The target is a bacterial CENP-V/GFA domain-containing protein, and the sequence used may be one domain of a longer chain. Proteins of this family typically bind zinc through conserved cysteines. The target chain reads:
MSCEFSGRCLCGAVEYACVSEPLFQANCHCDDCRRSGGGVFASLVFVSESGLTVNSGELHCFSHETDRGNTASKYFCPTCGSQLFTRNSANPGRRGIRVGTITDASWFQPRANVYAGRRLPSTPIDDEIKAFDKMPD

The binder is a 70-residue helical miniprotein, and the parent sequence at the outset is:
QSEEEVDALLEAFKEEFPALYKEAEKDGKAKKFKKAFKKMARESDESPEEILDLGSVMMFNMLFFDDPPG

In silico complex, binder last:
């Protein structure tokens, strides 16, 4: 079975593969993405969960309520802290994958910068990529 | 954009983003997307490439997040 890409947490305890084509690629500058990842923005590849397989390791999950009343969930390796996946209860059959966990992410090309209104002033973004103050309309 | 051009842009979108469109069909969002996409395309002065890119962002919003993705 061929896979489109694979990845792992920092310590290697959690490994995954995705056999389906990415649905969308984006950077998110919202406060939650910055706080949860500890970086200046999150780079995310979105996939159908049916194409995503966790091949080894244990994931822990942190969930919180969003401003619109949905539950956002973040899946991370309990050993090293790497966050690998996100999901939203409004769209449970799909996952966001943190690009930093992808073994070969040289193909990553974000189509949008979302929540760019929350972008840190020091964070440069590619002007050729569409930027939205929040989510696109 | 004329109606013929709008229809052609929708077909081009399906060809460029087939997995995304198929996911929208499975989720019951394809009709709503087609309506919104055609409205945006009619009103746009942008290039075809830009309209398709905007369409992919529109579909992303419909399928993945009403919220911040983190």
């Amino acid at each position: 079975m061929s896979c489109e890409f694979s990845g792992r947490c920092l310590c290697g305890a959690v490994e995954y593969a995705c056999v389906s084509e990415p649905l969308f690629q984006a950077n998110c500058h919202c406060d939650d993405c910055r706080r949860s990842g500890g970086g200046v923005f999150a780079s995310l590849v979105f996939v159908s969960e049916s194409g995503l397989t966790v091949n080894s390791g244990e994931l822990h999950c942190f969930s919180h309520e969003t401003d619109r009343g949905n539950t956002a969930s973040k899946y991370f390796c309990p050993t090293c802290g790497s966050q690998l996946f996100t999901r939203n209860s409004a769209n449970p059959g799909r996952r966001g994958i943190r690009v930093g966990t992808i073994t070969d992410a040289s193909w990553f090309q974000p189509r949008a910068n979302v929540y760019a209104g929350r972008r840190l002033p020091s964070t440069p973004i590619d002007d050729e990529i569409k930027a939205f103050d929040k989510m696109p309309d | 954009q004329s109606e013929e051009e709008v229809d052609a842009l929708l077909e081009a979108f399906k060809e460029e983003f087939p997995a995304l469109y198929k996911e929208a069909e499975k989720d019951g969002k394809a009709k709503k997307f087609k309506k919104a996409f055609k409205k945006m395309a009619r009103e746009s002065d942008e290039s075809p490439e830009e309209i398709l890119d905007l369409g992919s962002v529109m579909m992303f919003n419909m399928l993945f997040f009403d919220d911040p993705p983190g």

The site on the target combines three kinds of surface. Greasy residues, chiefly L23, F24, F46, F132, M135 and P136, form one part; basic residues R94, R111 and K130 stand around them; and a more polar region holds T66, R68, N70 and N88, with C28, C30, V114 and Y115 nearby. The binder meets this surface with its second helix (A19 to D27), its fourth helix (E50 to L63) and a C-terminal loop (F64 to G70). Structures and verdicts alike are computed: each judgement of binding derives from a predicted complex, not from a measurement. A change joins the parent sequence only when it is predicted to improve binding.

The first trial combines E50A, L54M and N61H, all on helix 4. In the parent sequence, E50 forms a salt bridge with target K130, L54 packs against the same lysine, and N61 touches M135 and hydrogen-bonds to the backbone of P136. Following these changes, the binder is predicted to bind about as tightly as before, and the parent sequence stands. A50 has no steady contact and M54 only grazes K130, but H61 keeps the hydrogen bond to P136's backbone and packs on that proline. This retained contact may help offset the lost charge pair, although the three effects cannot be separated.

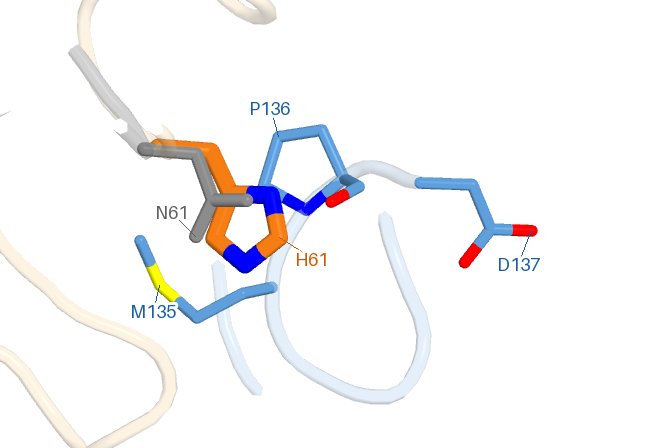
Close-up of N61H near target residues M135, P136 and D137, with the old side chain gray, the new one orange and the target blue. Dashes in these pictures mark polar contacts in a single prediction; the discussion ignores those that don't recur across predictions.

The second trial makes A19P, F60Q and F64V. A19 lies on helix 2 against target E21; F60, on helix 4, packs on F24, F46 and M135; F64, at the start of the loop, packs on F46 and R94. Together the changes leave what is predicted to be a weaker binder, so they are dropped. The pose shifts: P19 loses its contact, Q60 keeps F24 and bonds to the backbone of L23, and V64 reaches F24 and F46 but not R94. Contacts from F17 and L20 also disappear. Replacing aromatic F60 with a polar side chain in a greasy patch is a plausible contributor, but no single change can be blamed.

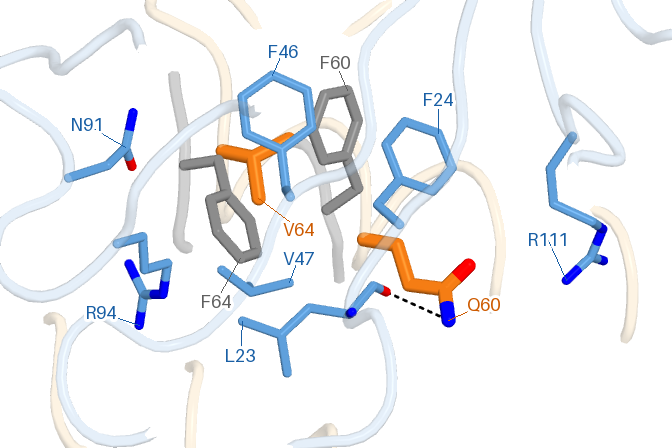
Close-up of F64V and F60Q near target residues L23, F24, F46, V47, N91, R94 and R111.

The third trial is P68Y alone. P68 sits in the C-terminal loop and packs on target C30 and Y115. If this change is made, the binder is expected to bind about equally well, and the parent sequence is kept. Y68 holds both contacts and adds T66 and D32, the latter with a hydrogen bond, while neighbouring P69 loses Y115. The larger, polar-tipped ring evidently fits, but its gains may be offset by that loss.

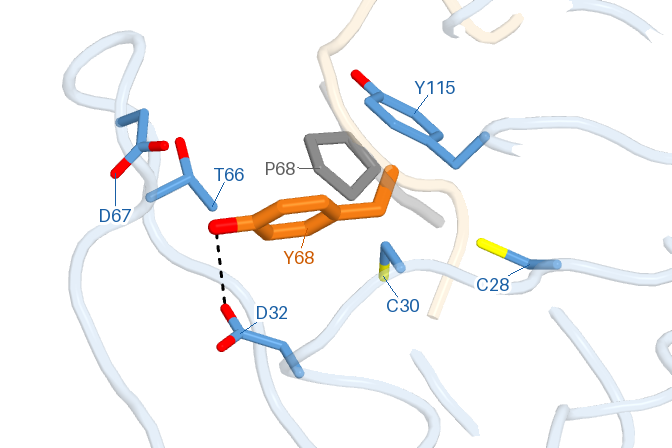
Close-up of P68Y near target residues C28, C30, D32, T66, D67 and Y115.

The fourth trial joins D27H, D53S and V57E. Binder D27, on helix 2, forms a salt bridge with target R94; D53, on helix 4, forms one with R111; V57, one turn further on, packs on F24, F132 and P136. The triple variant is thought to leave the binder far less able to bind the target, and it is rejected. The prediction no longer places the binder reliably, so there are no new contacts to read. The changes remove two acids that face arginines and put a charge among greasy residues, either of which could be costly.

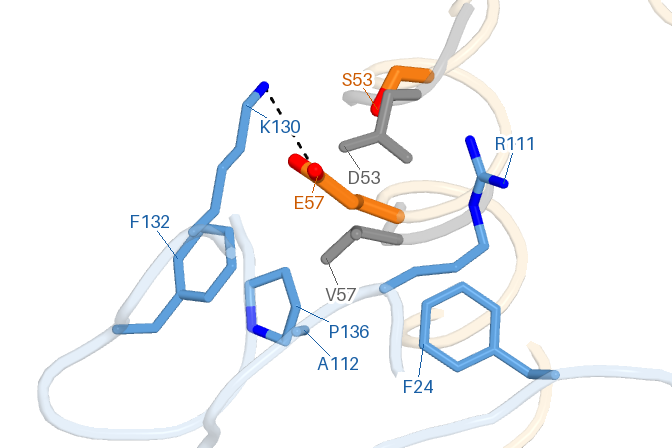
Close-up of V57E and D53S near target residues F24, R111, A112, K130, F132 and P136.

The fifth trial is F64Q, which replaces the aromatic ring that packs on F46 and R94. The call is no predicted difference, to within a small margin, and F64 remains in the parent sequence. Q64 gives up both packing contacts but hydrogen-bonds to N91, a polar exchange that may compensate for the lost ring.

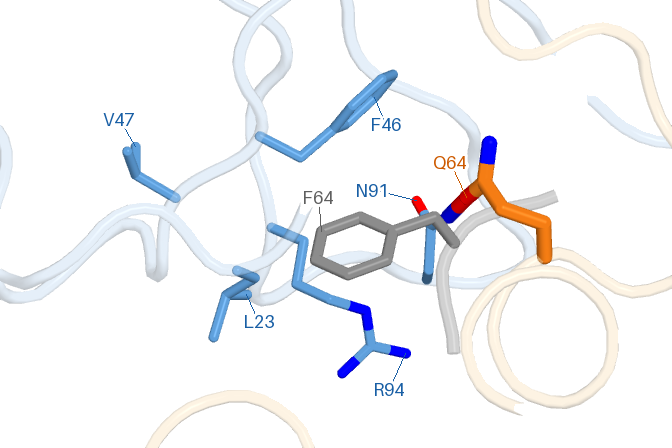
Close-up of F64Q near target residues L23, F46, V47, N91 and R94.

The sixth trial combines E23Y, D27A and P68R. On helix 2, E23 packs on L23 and pairs with R94, which D27 also engages; P68 rests on C30 and Y115. Following these changes, the binder is predicted to bind less tightly, and they are not carried forward. Y23 packs on L23 and S48 and A27 touches nothing steadily, so both salt bridges to R94 are gone. R68 gains salt bridges with the target's own D32 and D67, yet the whole still loses. The likeliest reading is that the new charge pairs do not make up for the lost acids.

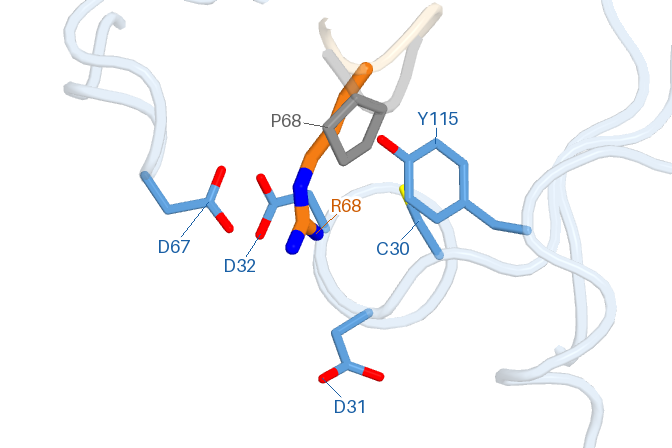
Close-up of P68R near target residues C30, D31, D32, D67 and Y115.

The seventh trial is L63N, at the end of helix 4. L63 packs on target R94, and its backbone hydrogen-bonds to N91 and R94. The change leaves a binder predicted to be weaker, and the parent sequence stands. N63 keeps only the backbone bond to N91, and the salt bridge between E50 and K130 also disappears. The shorter, polar side chain probably gives up useful packing on R94.

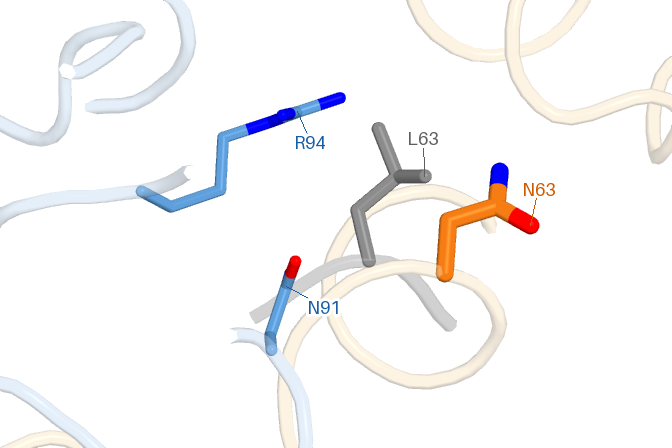
Close-up of L63N near target residues N91 and R94.

The eighth trial makes E23A, L63R and D67N. E23 pairs with R94, L63 packs on the same arginine, and loop residue D67 hydrogen-bonds to T66, N70 and N88. If these changes are made, the binder is expected to bind far worse, and they are discarded. No dependable placement emerges. One acid facing R94 is lost and a positive charge arrives beside it, so repulsion is a reasonable suspicion; the share due to D67N is unknown.

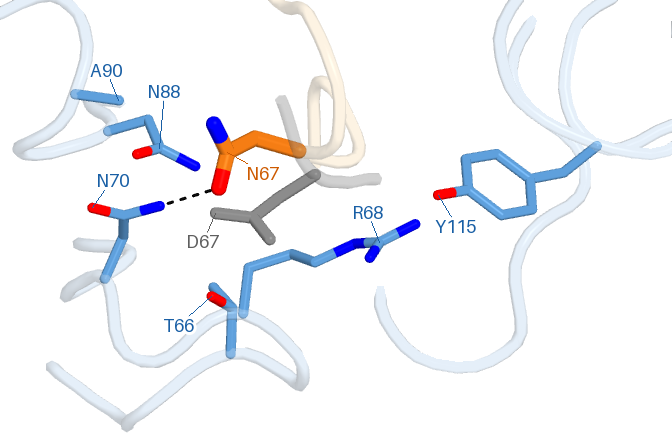
Close-up of D67N near target residues T66, R68, N70, N88, A90 and Y115.

The ninth trial is L20M, on helix 2, where L20 packs on target L23. The M20 variant is thought to leave the binder better able to bind the target, and it becomes the parent sequence. M20 packs on F24 instead, while E23 loses its packing on R94 but not its salt bridge. Methionine's longer, flexible side chain may suit the aromatic F24.

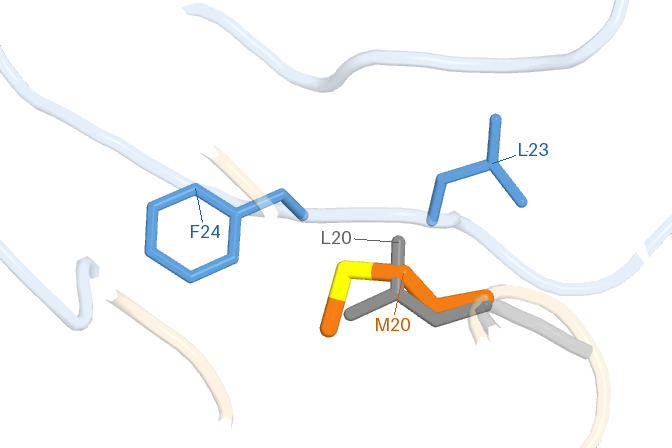
Close-up of L20M near target residues L23 and F24.

The tenth trial applies L54M, V57L and N61A to this new parent. L54 packs on K130, V57 on F132 and P136, and N61 packs on P136 and bonds to its backbone. The call is better, as a prediction, and all three changes are carried forward. M54 and A61 make only slight contact, whereas L57 now covers F24, K130, F132 and P136. S56 also gains a hydrogen bond to R111. The larger greasy side chain at 57 is the most visible gain, though the trial does not isolate it.

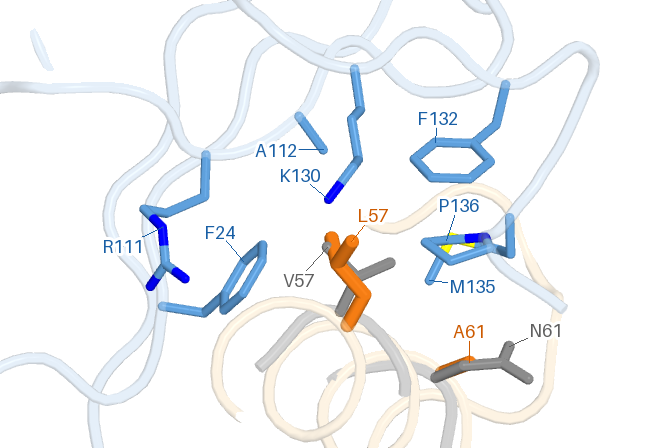
Close-up of V57L and N61A near target residues F24, R111, A112, K130, F132, M135 and P136.

The eleventh trial joins E23P, F65L and G70A. E23 pairs with R94, loop residue F65 packs on A90, and G70 bonds through its backbone to K74. Following these changes, the binder is predicted to bind much less tightly, and the parent sequence is retained. Its placement is again unreliable. Proline tends to disrupt helices and here also removes an acid, so E23P is a natural suspect, but not a proven one.

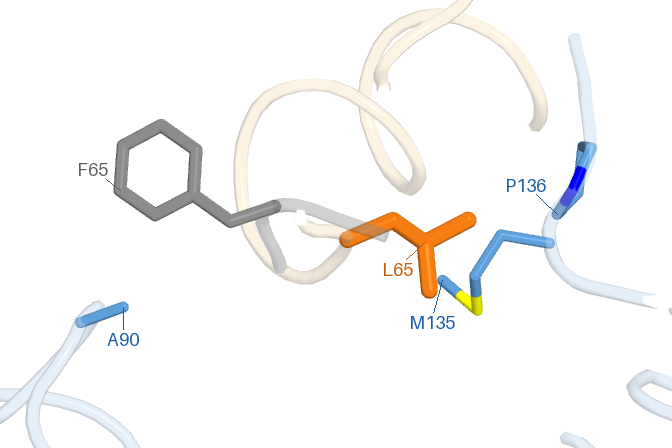
Close-up of F65L, laid onto the earlier design's pose, near target residues A90, M135 and P136.

The twelfth trial is F64S. In the current parent sequence, F64 packs on F46, N91 and R94. The change leaves a binder predicted to be weaker, and it is not kept. S64 merely grazes N91 and M135, and D66 loses a backbone hydrogen bond to Y115. Serine is probably too small to fill the space the ring occupied.

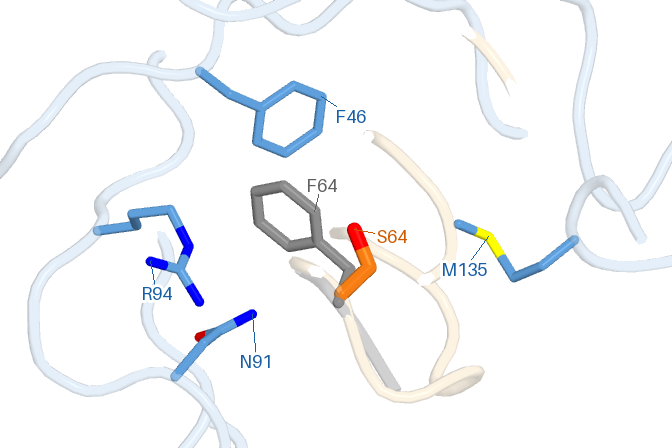
Close-up of F64S near target residues F46, N91, R94 and M135.

The thirteenth trial is F65P, at the loop position that packs on A90. If this change is made, the binder is expected to bind better, and P65 enters the parent sequence. P65 itself only brushes A90 and N91; next to it, D66 trades its backbone bond to Y115 for a hydrogen bond to N70. Proline's rigidity may favour a useful loop shape, but the contacts explain little of the gain.

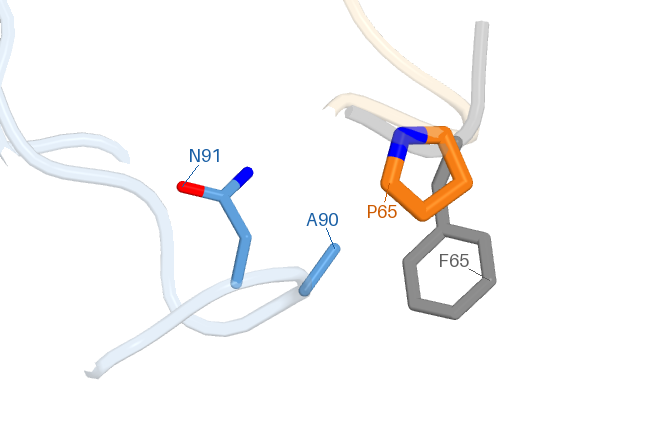
Close-up of F65P near target residues A90 and N91.

The fourteenth trial is F64L, which again replaces the ring on F46, N91 and R94. The variant is thought to leave the binder far less able to bind the target, and F64 stays. L64 packs on F46 and M135 but loses N91 and R94; elsewhere, L57 loses P136 and D66 its bond to N70. Loss of the aromatic ring beside R94 may matter, yet the contacts do not explain so large a drop.

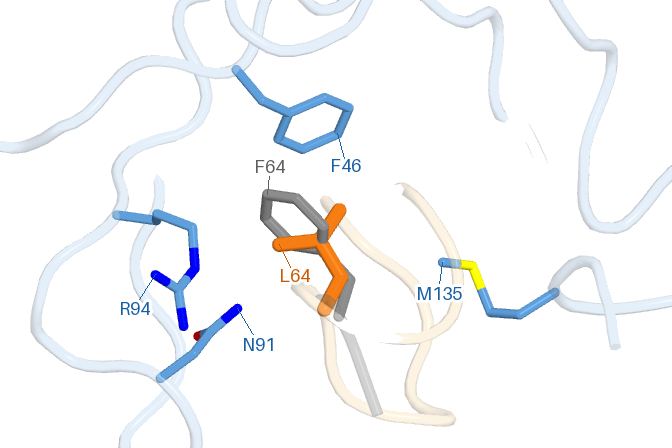
Close-up of F64L near target residues F46, N91, R94 and M135.

The fifteenth trial is M20L, which restores leucine where M20 packs on L23 and F24. The call is no clear predicted difference, and M20 is kept. L20 holds L23 but loses F24. In this later background, either greasy side chain seems to serve.

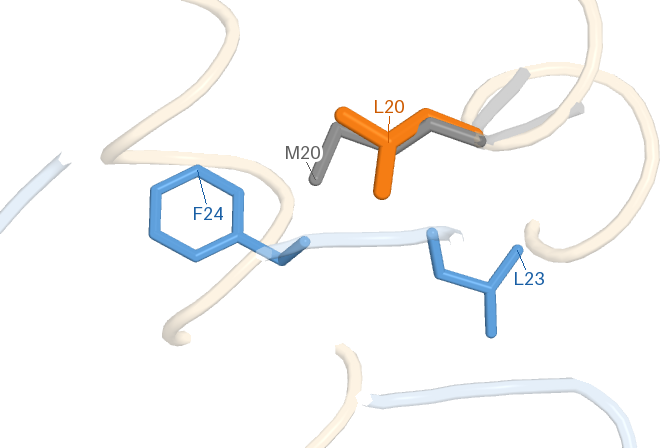
Close-up of M20L near target residues L23 and F24.

The sixteenth trial is F17R, in the loop before helix 2, where F17 packs on R111. Following this change, the binder is predicted to bind about as tightly as the parent sequence, which remains unchanged. R17 has no steady contact, as like charges would suggest, and two nearby polar contacts, D53 with K130 and S56 with R111, are lost. F17 therefore appears to contribute little.

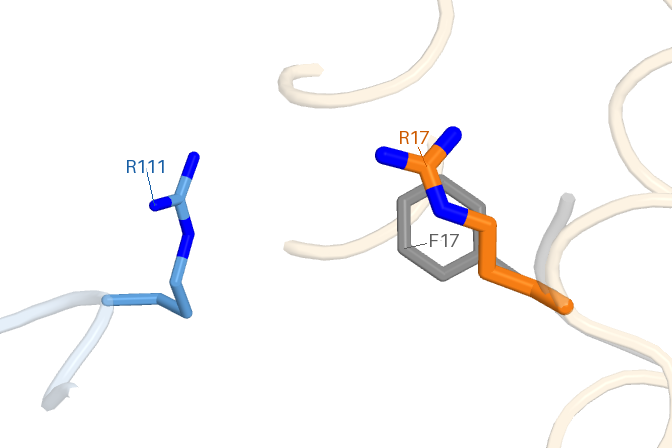
Close-up of F17R near target residue R111.

The best design is thus the parent sequence carrying L20M, L54M, V57L, N61A and F65P, and it is predicted to bind far better than the starting design:
QSEEEVDALLEAFKEEFPAMYKEAEKDGKAKKFKKAFKKMARESDESPEEILDMGSLMMFAMLFPDDPPG

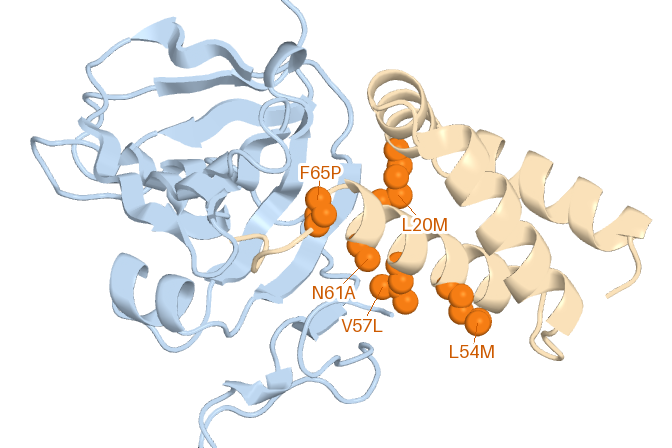
The whole final complex, with the target pale blue, the binder pale orange and the side chains that differ from the start shown as orange spheres.

The predictions favor a binder that matches each part of this site in kind. Against L23 and F24, position 20 needs a flexible greasy side chain, methionine or leucine. Position 57 favors leucine over the F24, F132 and P136 surface, and a charge there looks risky, though both were tried only in company. F60 makes broad greasy contacts in the final model and is best left aromatic, on similarly shared evidence. Facing R94, R111 and K130, acids at 23, 27 and 53 are worth keeping: every combination that removes one of them is predicted to lose, although none tests them singly. E50 seems more dispensable.

At position 63, leucine is preferred to asparagine. Position 64 favors phenylalanine: glutamine is tolerated in the starting background, but serine and leucine are predicted to cost binding in later ones, so greasiness alone is not enough. In the loop, proline suits position 65, and D67 keeps hydrogen bonds to T66, N70 and N88 that merit protection. Positions 17 and 68 tolerate at least one substitution each and offer room to explore. Most to be avoided are lost acids beside the arginines and new positive charge near R94.